The target is a low molecular weight phosphatase family protein from a Planctomycetota bacterium.

Target sequence: MEHGLDSTTRTVLFLCTGNYYRSRFAEHYFNALAAAAGLAWRALSRGLRLSPNNPGPISRQTVRWLGERGIVSAEPSRFPMPVGESDLHTADLVVALKETEHRPLLETLFARYADRVHYWCIHDQDCATPEEALPALAGRIEELIRDLAAGRSTPGHRA

Starting minibinder: SIIAELLEAIKDFEPDEQEVAIDFLEKNPKNGRSYVDHIKLFGHDPERRAKIIDSLREYRAQQ

Predicted structure:
């Protein structure tokens, strides 16, 4: 039957470590842009290792930057969620936001998926200020949206 | 049920902490799973519990 071809919205899963800051920004920014472009894609986000130092629900930095772009988070009370194997299996595209941080975690937790994930290089606050990291992340999301709208699923190849 | 899971997870919290925790779930039922799982994961440790409760109080104050 062709039912899934006619109505299936495809999914991108954004991963960071804590699902409190970077991947939450990516999820909501992607969804806002995909909706504006009429793109049949939706983002979800999960964390590879949740942190007790991120009490939740979402980073104020993420909320502030979404608000500066006119985006209200659809789930302001959602706490960080851990990634499960079902999430990795179901998503049409999986993006981990910083390879040096996230590949070792994926190799440990989900070895058979580690080489199928697309890895970006978006620094956390340990290496870059939000004023440096979030413009880079926003730019990569915009590039991804353009690629998907053109029927490609290849992320940008330049650093 | 999700409320039953919360009540079990917070049974050793102070009464004022329990009130805050229950209030959050009642006002945010659609996100209850992620919230209750977070309490289960980190709420057993008093220092982590205090941070969670502070964040819930702050969230409520902004509503």
């Amino acid at each position: 039957m062709e039912h899934g071809l006619d109505s299936t919205t495809r999914t991108v899963l954004f991963l960071c470590t804590g699902n409190y800051y970077r991947s939450r920004f990516a999820e909501h920014y992607f969804n806002a842009l995909a909706a504006a472009a009429g793109l049949a894609w939706r983002a979800l986000s999960r964390g590879l290792r949740l942190s007790p130092n991120n009490p939740g629900p979402i980073s104020r930095q993420t909320v502030r930057w979404l608000g500066e772009r006119g985006i209200v988070s659809a789930e302001p009370s959602r706490f960080p969620m851990p990634v499960g194997e079902s999430d990795l299996h179901t998503a049409d595209l999986v993006v981990a936001l910083k390879e040096t941080e996230h590949r070792p975690l994926l190799e440990t937790l989900f070895a058979r998926y580690a080489d199928r994930v697309h890895y970006w290089c978006i620094h956390d606050q340990d290496c870059a200020t939000p004023e440096e990291a979030l413009p880079a992340l926003a730019g990569r999301i915009e590039e991804l949206i353009r690629d998907l709208a053109a029927g490609r699923s290849t992320p940008g190849h330049r650093a | 049920s999700i409320i039953a899971e919360l009540l079990e997870a917070i049974k050793d919290f102070e009464p004022d902490e329990q009130e805050v925790a229950i209030d959050f779930l009642e006002k945010n039922p659609k996100n209850g799973r992620s919230y209750v799982d977070h309490i289960k994961l980190f709420g057993h440790d008093p220092e982590r519990r205090a941070k969670i409760i502070d964040s819930l109080r702050e969230y409520r104050a902004q509503q």

The site is mostly two target loops, L50 to P57 and E75 to M81, with the target's R60 on a helix alongside. The binder meets it with helices 2, 3 and 4 and a connecting loop. Nothing here has been assayed: all structures and effects on binding are model predictions. Each design is compared with the baseline, the best design so far.

## Binder positions 48 and 51

What should we expect from R to F at position 48 with K to W at position 51? Binding is likely to be severely impaired.

In the baseline, these helix 4 residues rest on the target's P52 and hydrogen bond to its N53, respectively. The new design cannot be placed reliably. Two rigid aromatics may fit this loop poorly, but neither can be blamed alone.

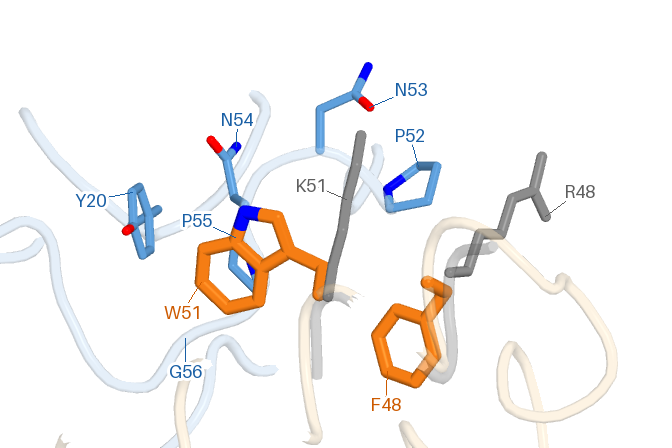
R to F at position 48 and K to W at position 51, overlaid on the baseline pose near target P52 and N53, with old side chains gray, new ones orange and target residues blue. Throughout, dashed lines are the polar contacts of just the one model drawn; the discussion ignores those that don't recur across predictions.

## Binder positions 38 and 59

Can we make H to I at position 38 and Y to H at position 59 without losing binding? No, predicted binding drops sharply.

The binder's H38, on helix 3, touches target F79 and hydrogen bonds to the backbone of target P55, while its Y59, on helix 4, lies against target P57 and S77. No dependable pose emerges after the edits. Isoleucine cannot make that side-chain bond, and histidine offers less surface than tyrosine, so either could contribute.

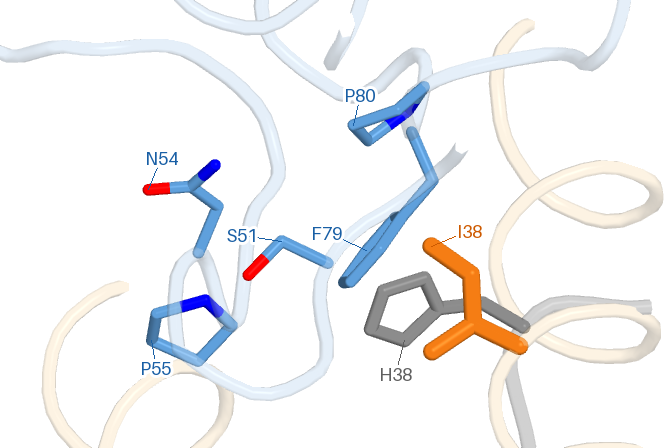
H to I at position 38, overlaid on the baseline pose near target P55 and F79.

## Binder positions 24 and 42

Would F to V at position 24 and F to M at position 42 give a stronger or weaker binder? Much weaker, the model predicts.

The binder's F24, on helix 2, covers target S77 and F79, and its F42, on helix 3, covers target L50, S51 and P52. Both replacements are still hydrophobic, yet the placement becomes uncertain, suggesting that shape matters at one or both positions.

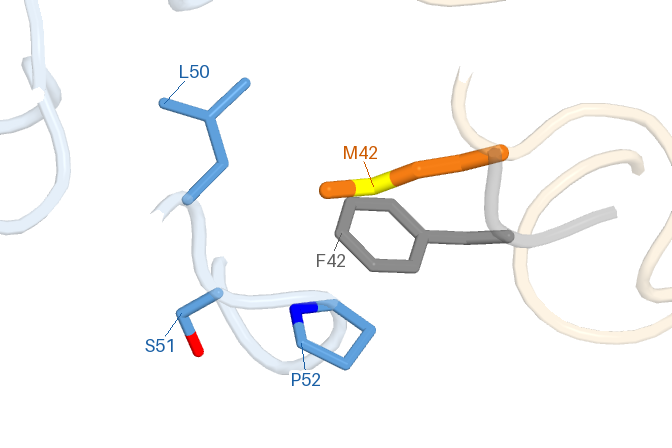
F to M at position 42, beside target L50, S51 and P52.

## Binder positions 48 and 59

Is R to K at position 48, together with Y to I at position 59, favourable for binding? It is predicted to be unfavourable.

Lysine keeps arginine's contact with target P52. Isoleucine still meets target P57 but no longer reaches S77. The binder also loses N31's hydrogen bond to target S77 and S55's contact with target P55. The missing tyrosine ring is a plausible cause, though it is not tested alone.

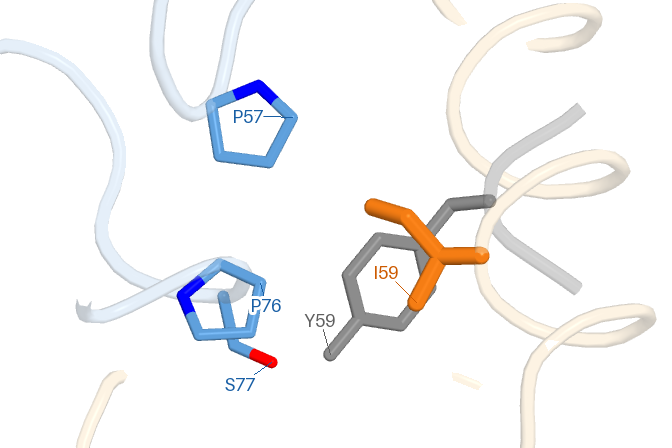
Y to I at position 59, near target P57 and S77.

## Binder positions 41 and 55

How should L to I at position 41 and S to K at position 55 compare with the baseline? Binding is likely far poorer.

The binder's L41, on helix 3, touches target L50, and its S55, on helix 4, touches target P55. The edited design has no trustworthy pose. A long, charged lysine may crowd the proline, or isoleucine's branching may disturb the helix.

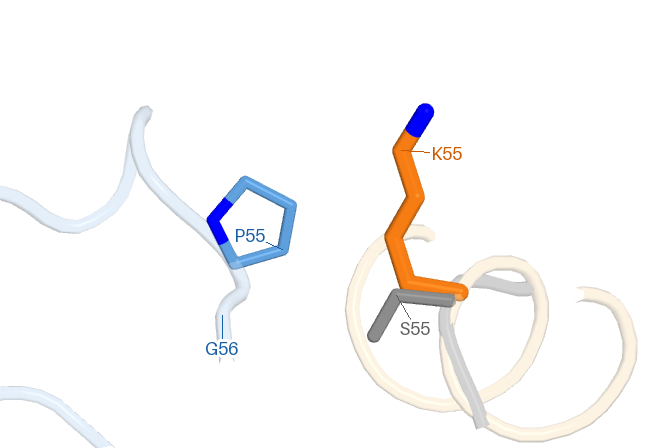
S to K at position 55, overlaid on the baseline pose near target P55 and G56.

## Binder positions 30 and 38

Is binding safe with K to R at position 30 and H to Y at position 38? Yes, it is expected to improve.

Loop position 30 has no lasting target contact with either residue. Tyrosine 38 trades histidine's bond to the target's P55 backbone for one to its S51 backbone, and lies against target L50, P55, F79 and P80. The binder's F24 also gains target P57. A larger ring bridging both loops is the likely explanation, although the edits come as a pair. Both enter the baseline.

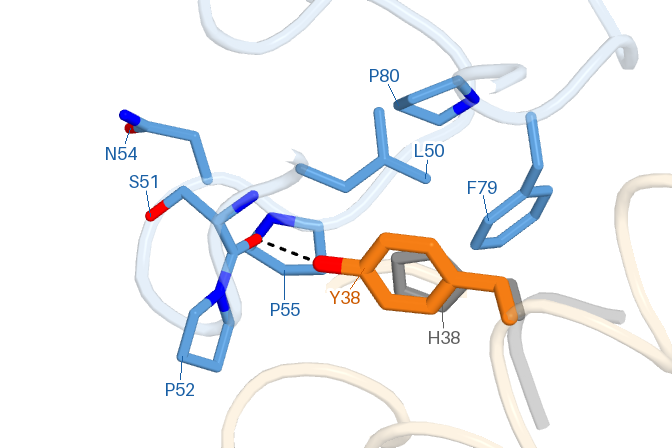
H to Y at position 38, among target L50, S51, P55, F79 and P80.

## Binder positions 24 and 56

Do F to Y at position 24 and L to R at position 56 strengthen or weaken binding? They weaken it in the prediction.

Residue 24 leaves target P57, S77 and F79 for P76, and residue 56, on helix 4, loses F79. The binder's N28 and N31 give up their hydrogen bonds to target S77, and new contacts with target P76 and R78 apparently fail to compensate. Added polarity may be unwelcome beside the target's F79 ring.

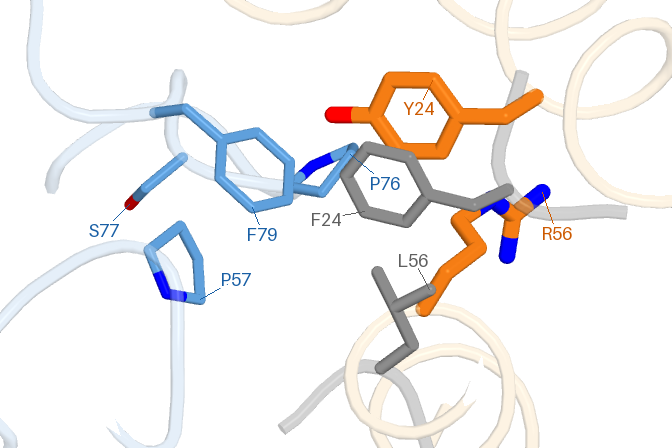
F to Y at position 24 and L to R at position 56, near target P57, P76, S77 and F79.

## Binder position 60

Does R to L at position 60 help or hurt? It hurts predicted binding.

Neither residue at this helix 4 position keeps a consistent hold on the target, so the contacts do not explain the loss.

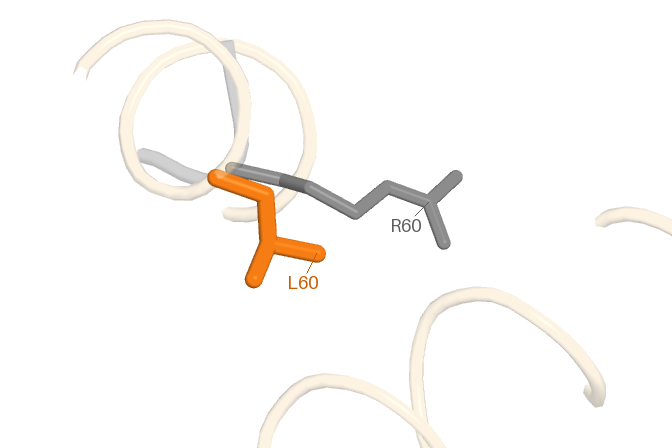
R to L at position 60, with no target residue close enough to be drawn.

## Binder positions 34 and 42

What is the outlook for S to V at position 34 with F to A at position 42? Binding is likely comparable to the baseline.

The pose changes, however. The binder's S34, on helix 3, touches target F79 and M81 and hydrogen bonds to the F79 backbone. Valine instead meets target L50, S51 and P52, the patch that residue 42 gives up on becoming alanine. This tie therefore does not show that the old pose can spare either residue. The baseline stays.

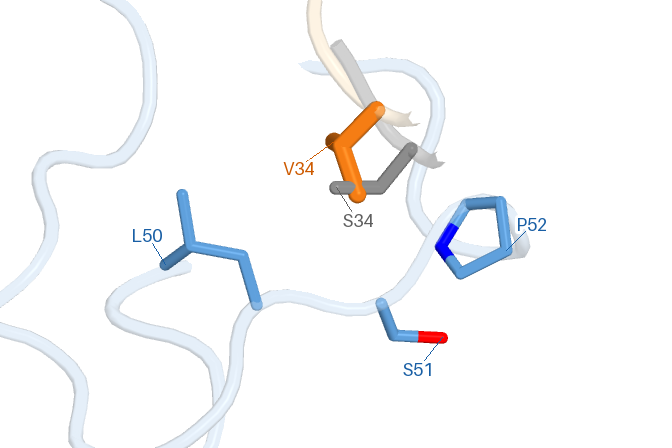
S to V at position 34 near target L50, S51 and P52, with the old binder overlaid on the new pose.

## Binder positions 24 and 31

Could we order F to N at position 24 with N to Q at position 31 and keep binding? No, it likely falls steeply.

Asparagine 24 only grazes target S77, where phenylalanine covers P57, S77 and F79. In the binder's loop, glutamine 31 touches target E75, S77 and R78 but lacks the hydrogen bond to S77. The binder's Y38 also loses target P55, and its S55 loses a bond to the target's G56 backbone. Lost ring surface and an overlong amide may both matter.

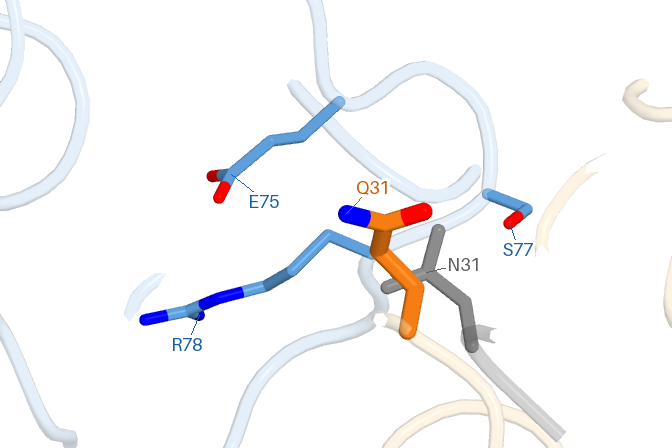
N to Q at position 31, near target E75, S77 and R78.

## Binder positions 38 and 51

Would Y to I at position 38 and K to S at position 51 make a tighter or looser binder? Far looser, by the model's estimate.

The edits remove the ring spanning both target loops and the lysine that bonds to target N53, and no convincing pose remains. Isoleucine 38 has now accompanied two such results, though always with a second edit.

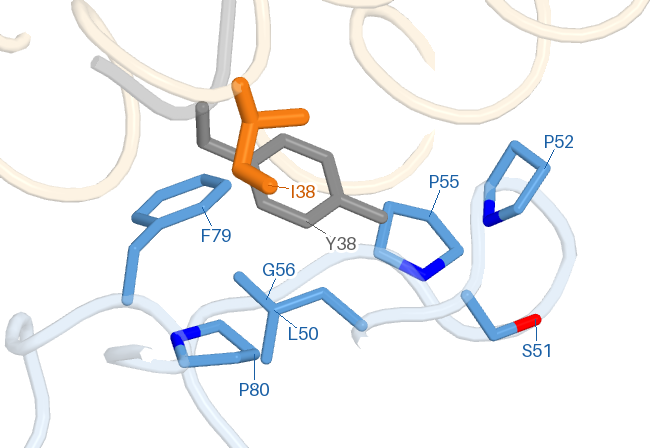
Y to I at position 38, overlaid on the baseline pose near target S51, P55, F79 and P80.

## Binder position 31

Is N to S at position 31 favourable or unfavourable? Favourable, according to the prediction.

Serine hydrogen bonds to the target's S77 backbone and touches F79 in place of R78. The binder's R30 backbone gains a bond to target S77, and its K51 and I52 reach target P52. In exchange, its F24 loses target P57 and S77, and its N28 loses a bond to S77. A shorter polar side chain may let the loop settle closer. This design becomes the baseline.

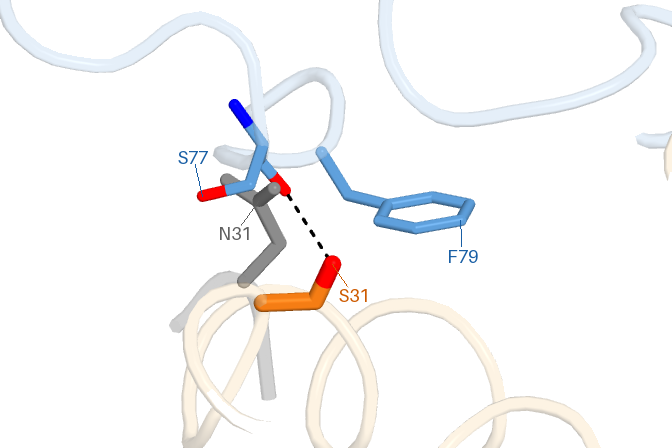
N to S at position 31 near target S77 and F79, with the old binder overlaid on the new pose.

## Binder position 56

Where does L to V at position 56 leave binding? Likely impaired relative to the baseline.

Valine rests on target F79, which leucine only brushes in the baseline. The binder's F24 and N28 regain target S77, while its R30, S31 and K51 lose target S77, F79 and P52, respectively. These trades give no clear explanation. Valine's lower preference for helices may contribute.

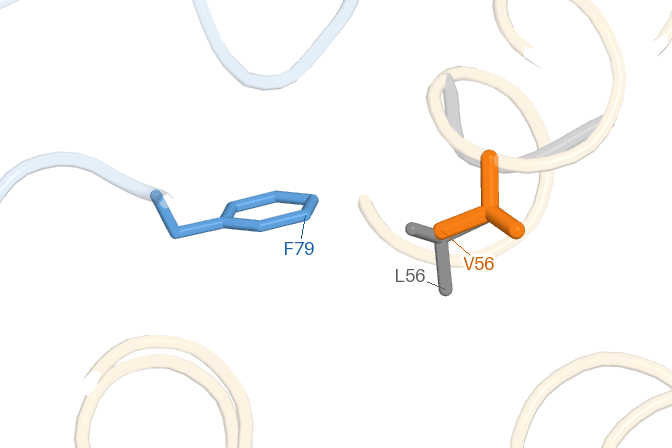
L to V at position 56 near target F79, with the old binder overlaid on the new pose.

## Binder positions 38 and 62

Can binding withstand Y to R at position 38 and Q to N at position 62? No, a large drop is predicted.

Arginine keeps the bond to the target's S51 backbone and the contact with F79, but loses P80. Residue 62, on helix 4, hardly reaches the target either way. Elsewhere, the binder gains bonds from N28 to target S77 and K51 to target N53, but loses R30's bond to S77. The bond to target S51 seems insufficient without a ring against this largely nonpolar surface.

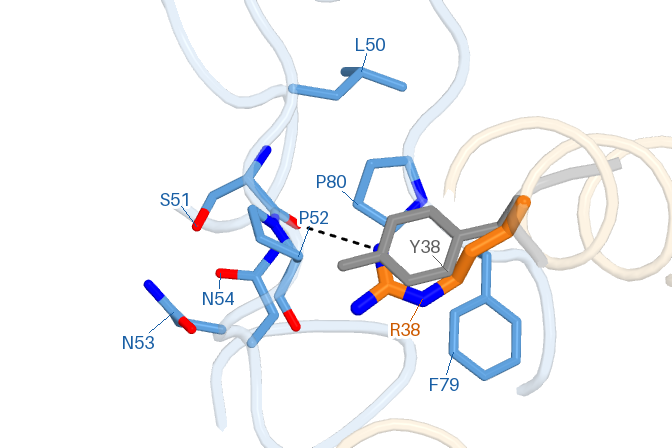
Y to R at position 38, near target S51, F79 and P80.

## Binder positions 35 and 41

With Y to K at position 35 and L to R at position 41, is the binder stronger or weaker? It is modelled as much weaker.

In the baseline, these helix 3 residues lie against target F79 and L50, respectively. The edited binder has no reliable placement. Positive charges probably make poor partners for these hydrophobic side chains.

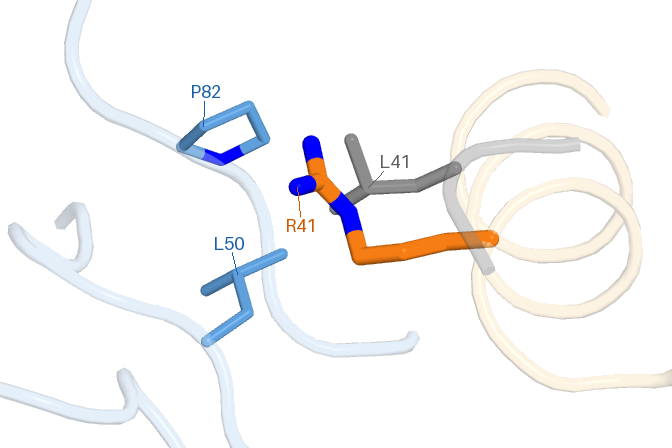
L to R at position 41, near target L50 and P82.

## Binder positions 35 and 55

Do Y to F at position 35 and S to A at position 55 work for or against binding? They are predicted to work in its favour.

Each edit removes a hydroxyl. Phenylalanine keeps the contact with target F79, while alanine trades serine's bond to the target's P52 backbone for contact with P55. The other contacts shift just as they do with valine 56, which fares worse, so those shifts hardly explain the gain. A better nonpolar fit may, though neither edit is isolated. Both are kept.

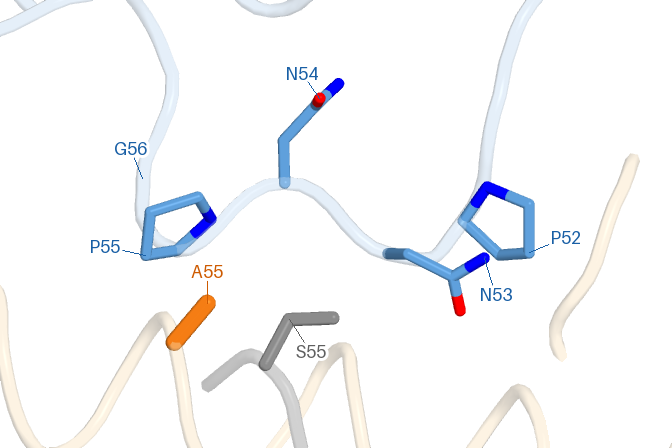
S to A at position 55, near target P52 and P55.

## What the target wants

That last design is the best overall, with a confidently modelled interface and far better predicted binding than the start. It carries R30, S31, F35, Y38 and A55.

Final sequence: SIIAELLEAIKDFEPDEQEVAIDFLEKNPRSGRSFVDYIKLFGHDPERRAKIIDALREYRAQQ

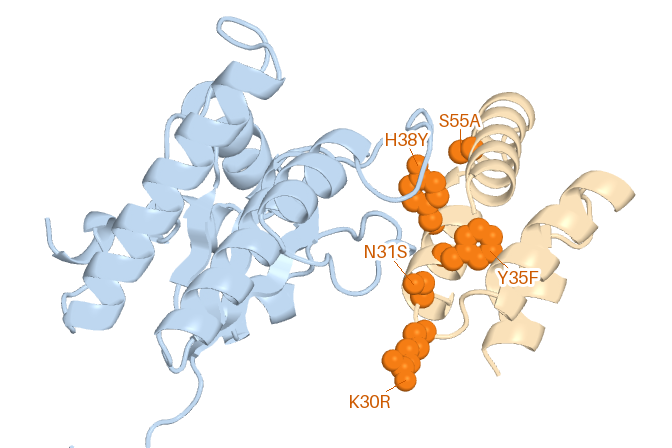
The final complex, with the target pale blue, the binder pale orange and side chains that differ from the start as orange spheres.

The predictions favor a nonpolar surround for target F79, supplied by the binder's F24, F35 and L56, and a tyrosine at position 38 that reaches F79 and P80 while bonding to the target's S51 backbone. They favor short polar residues along the target's S77 to F79 stretch: N28, S31 and S34 in the binder. Against the other target loop, the best design sets F42 on L50 to P52, R48 on P52, K51 on N53, a small A55 on P55 and Y59 on P57.

They disfavor charge at binder positions 35, 38, 41, 55 and 56, and replacing the rings at 24, 38 or 59 with smaller side chains, although all of that evidence comes from paired edits. Valine at 56 and leucine at 60 each lower predicted binding on their own.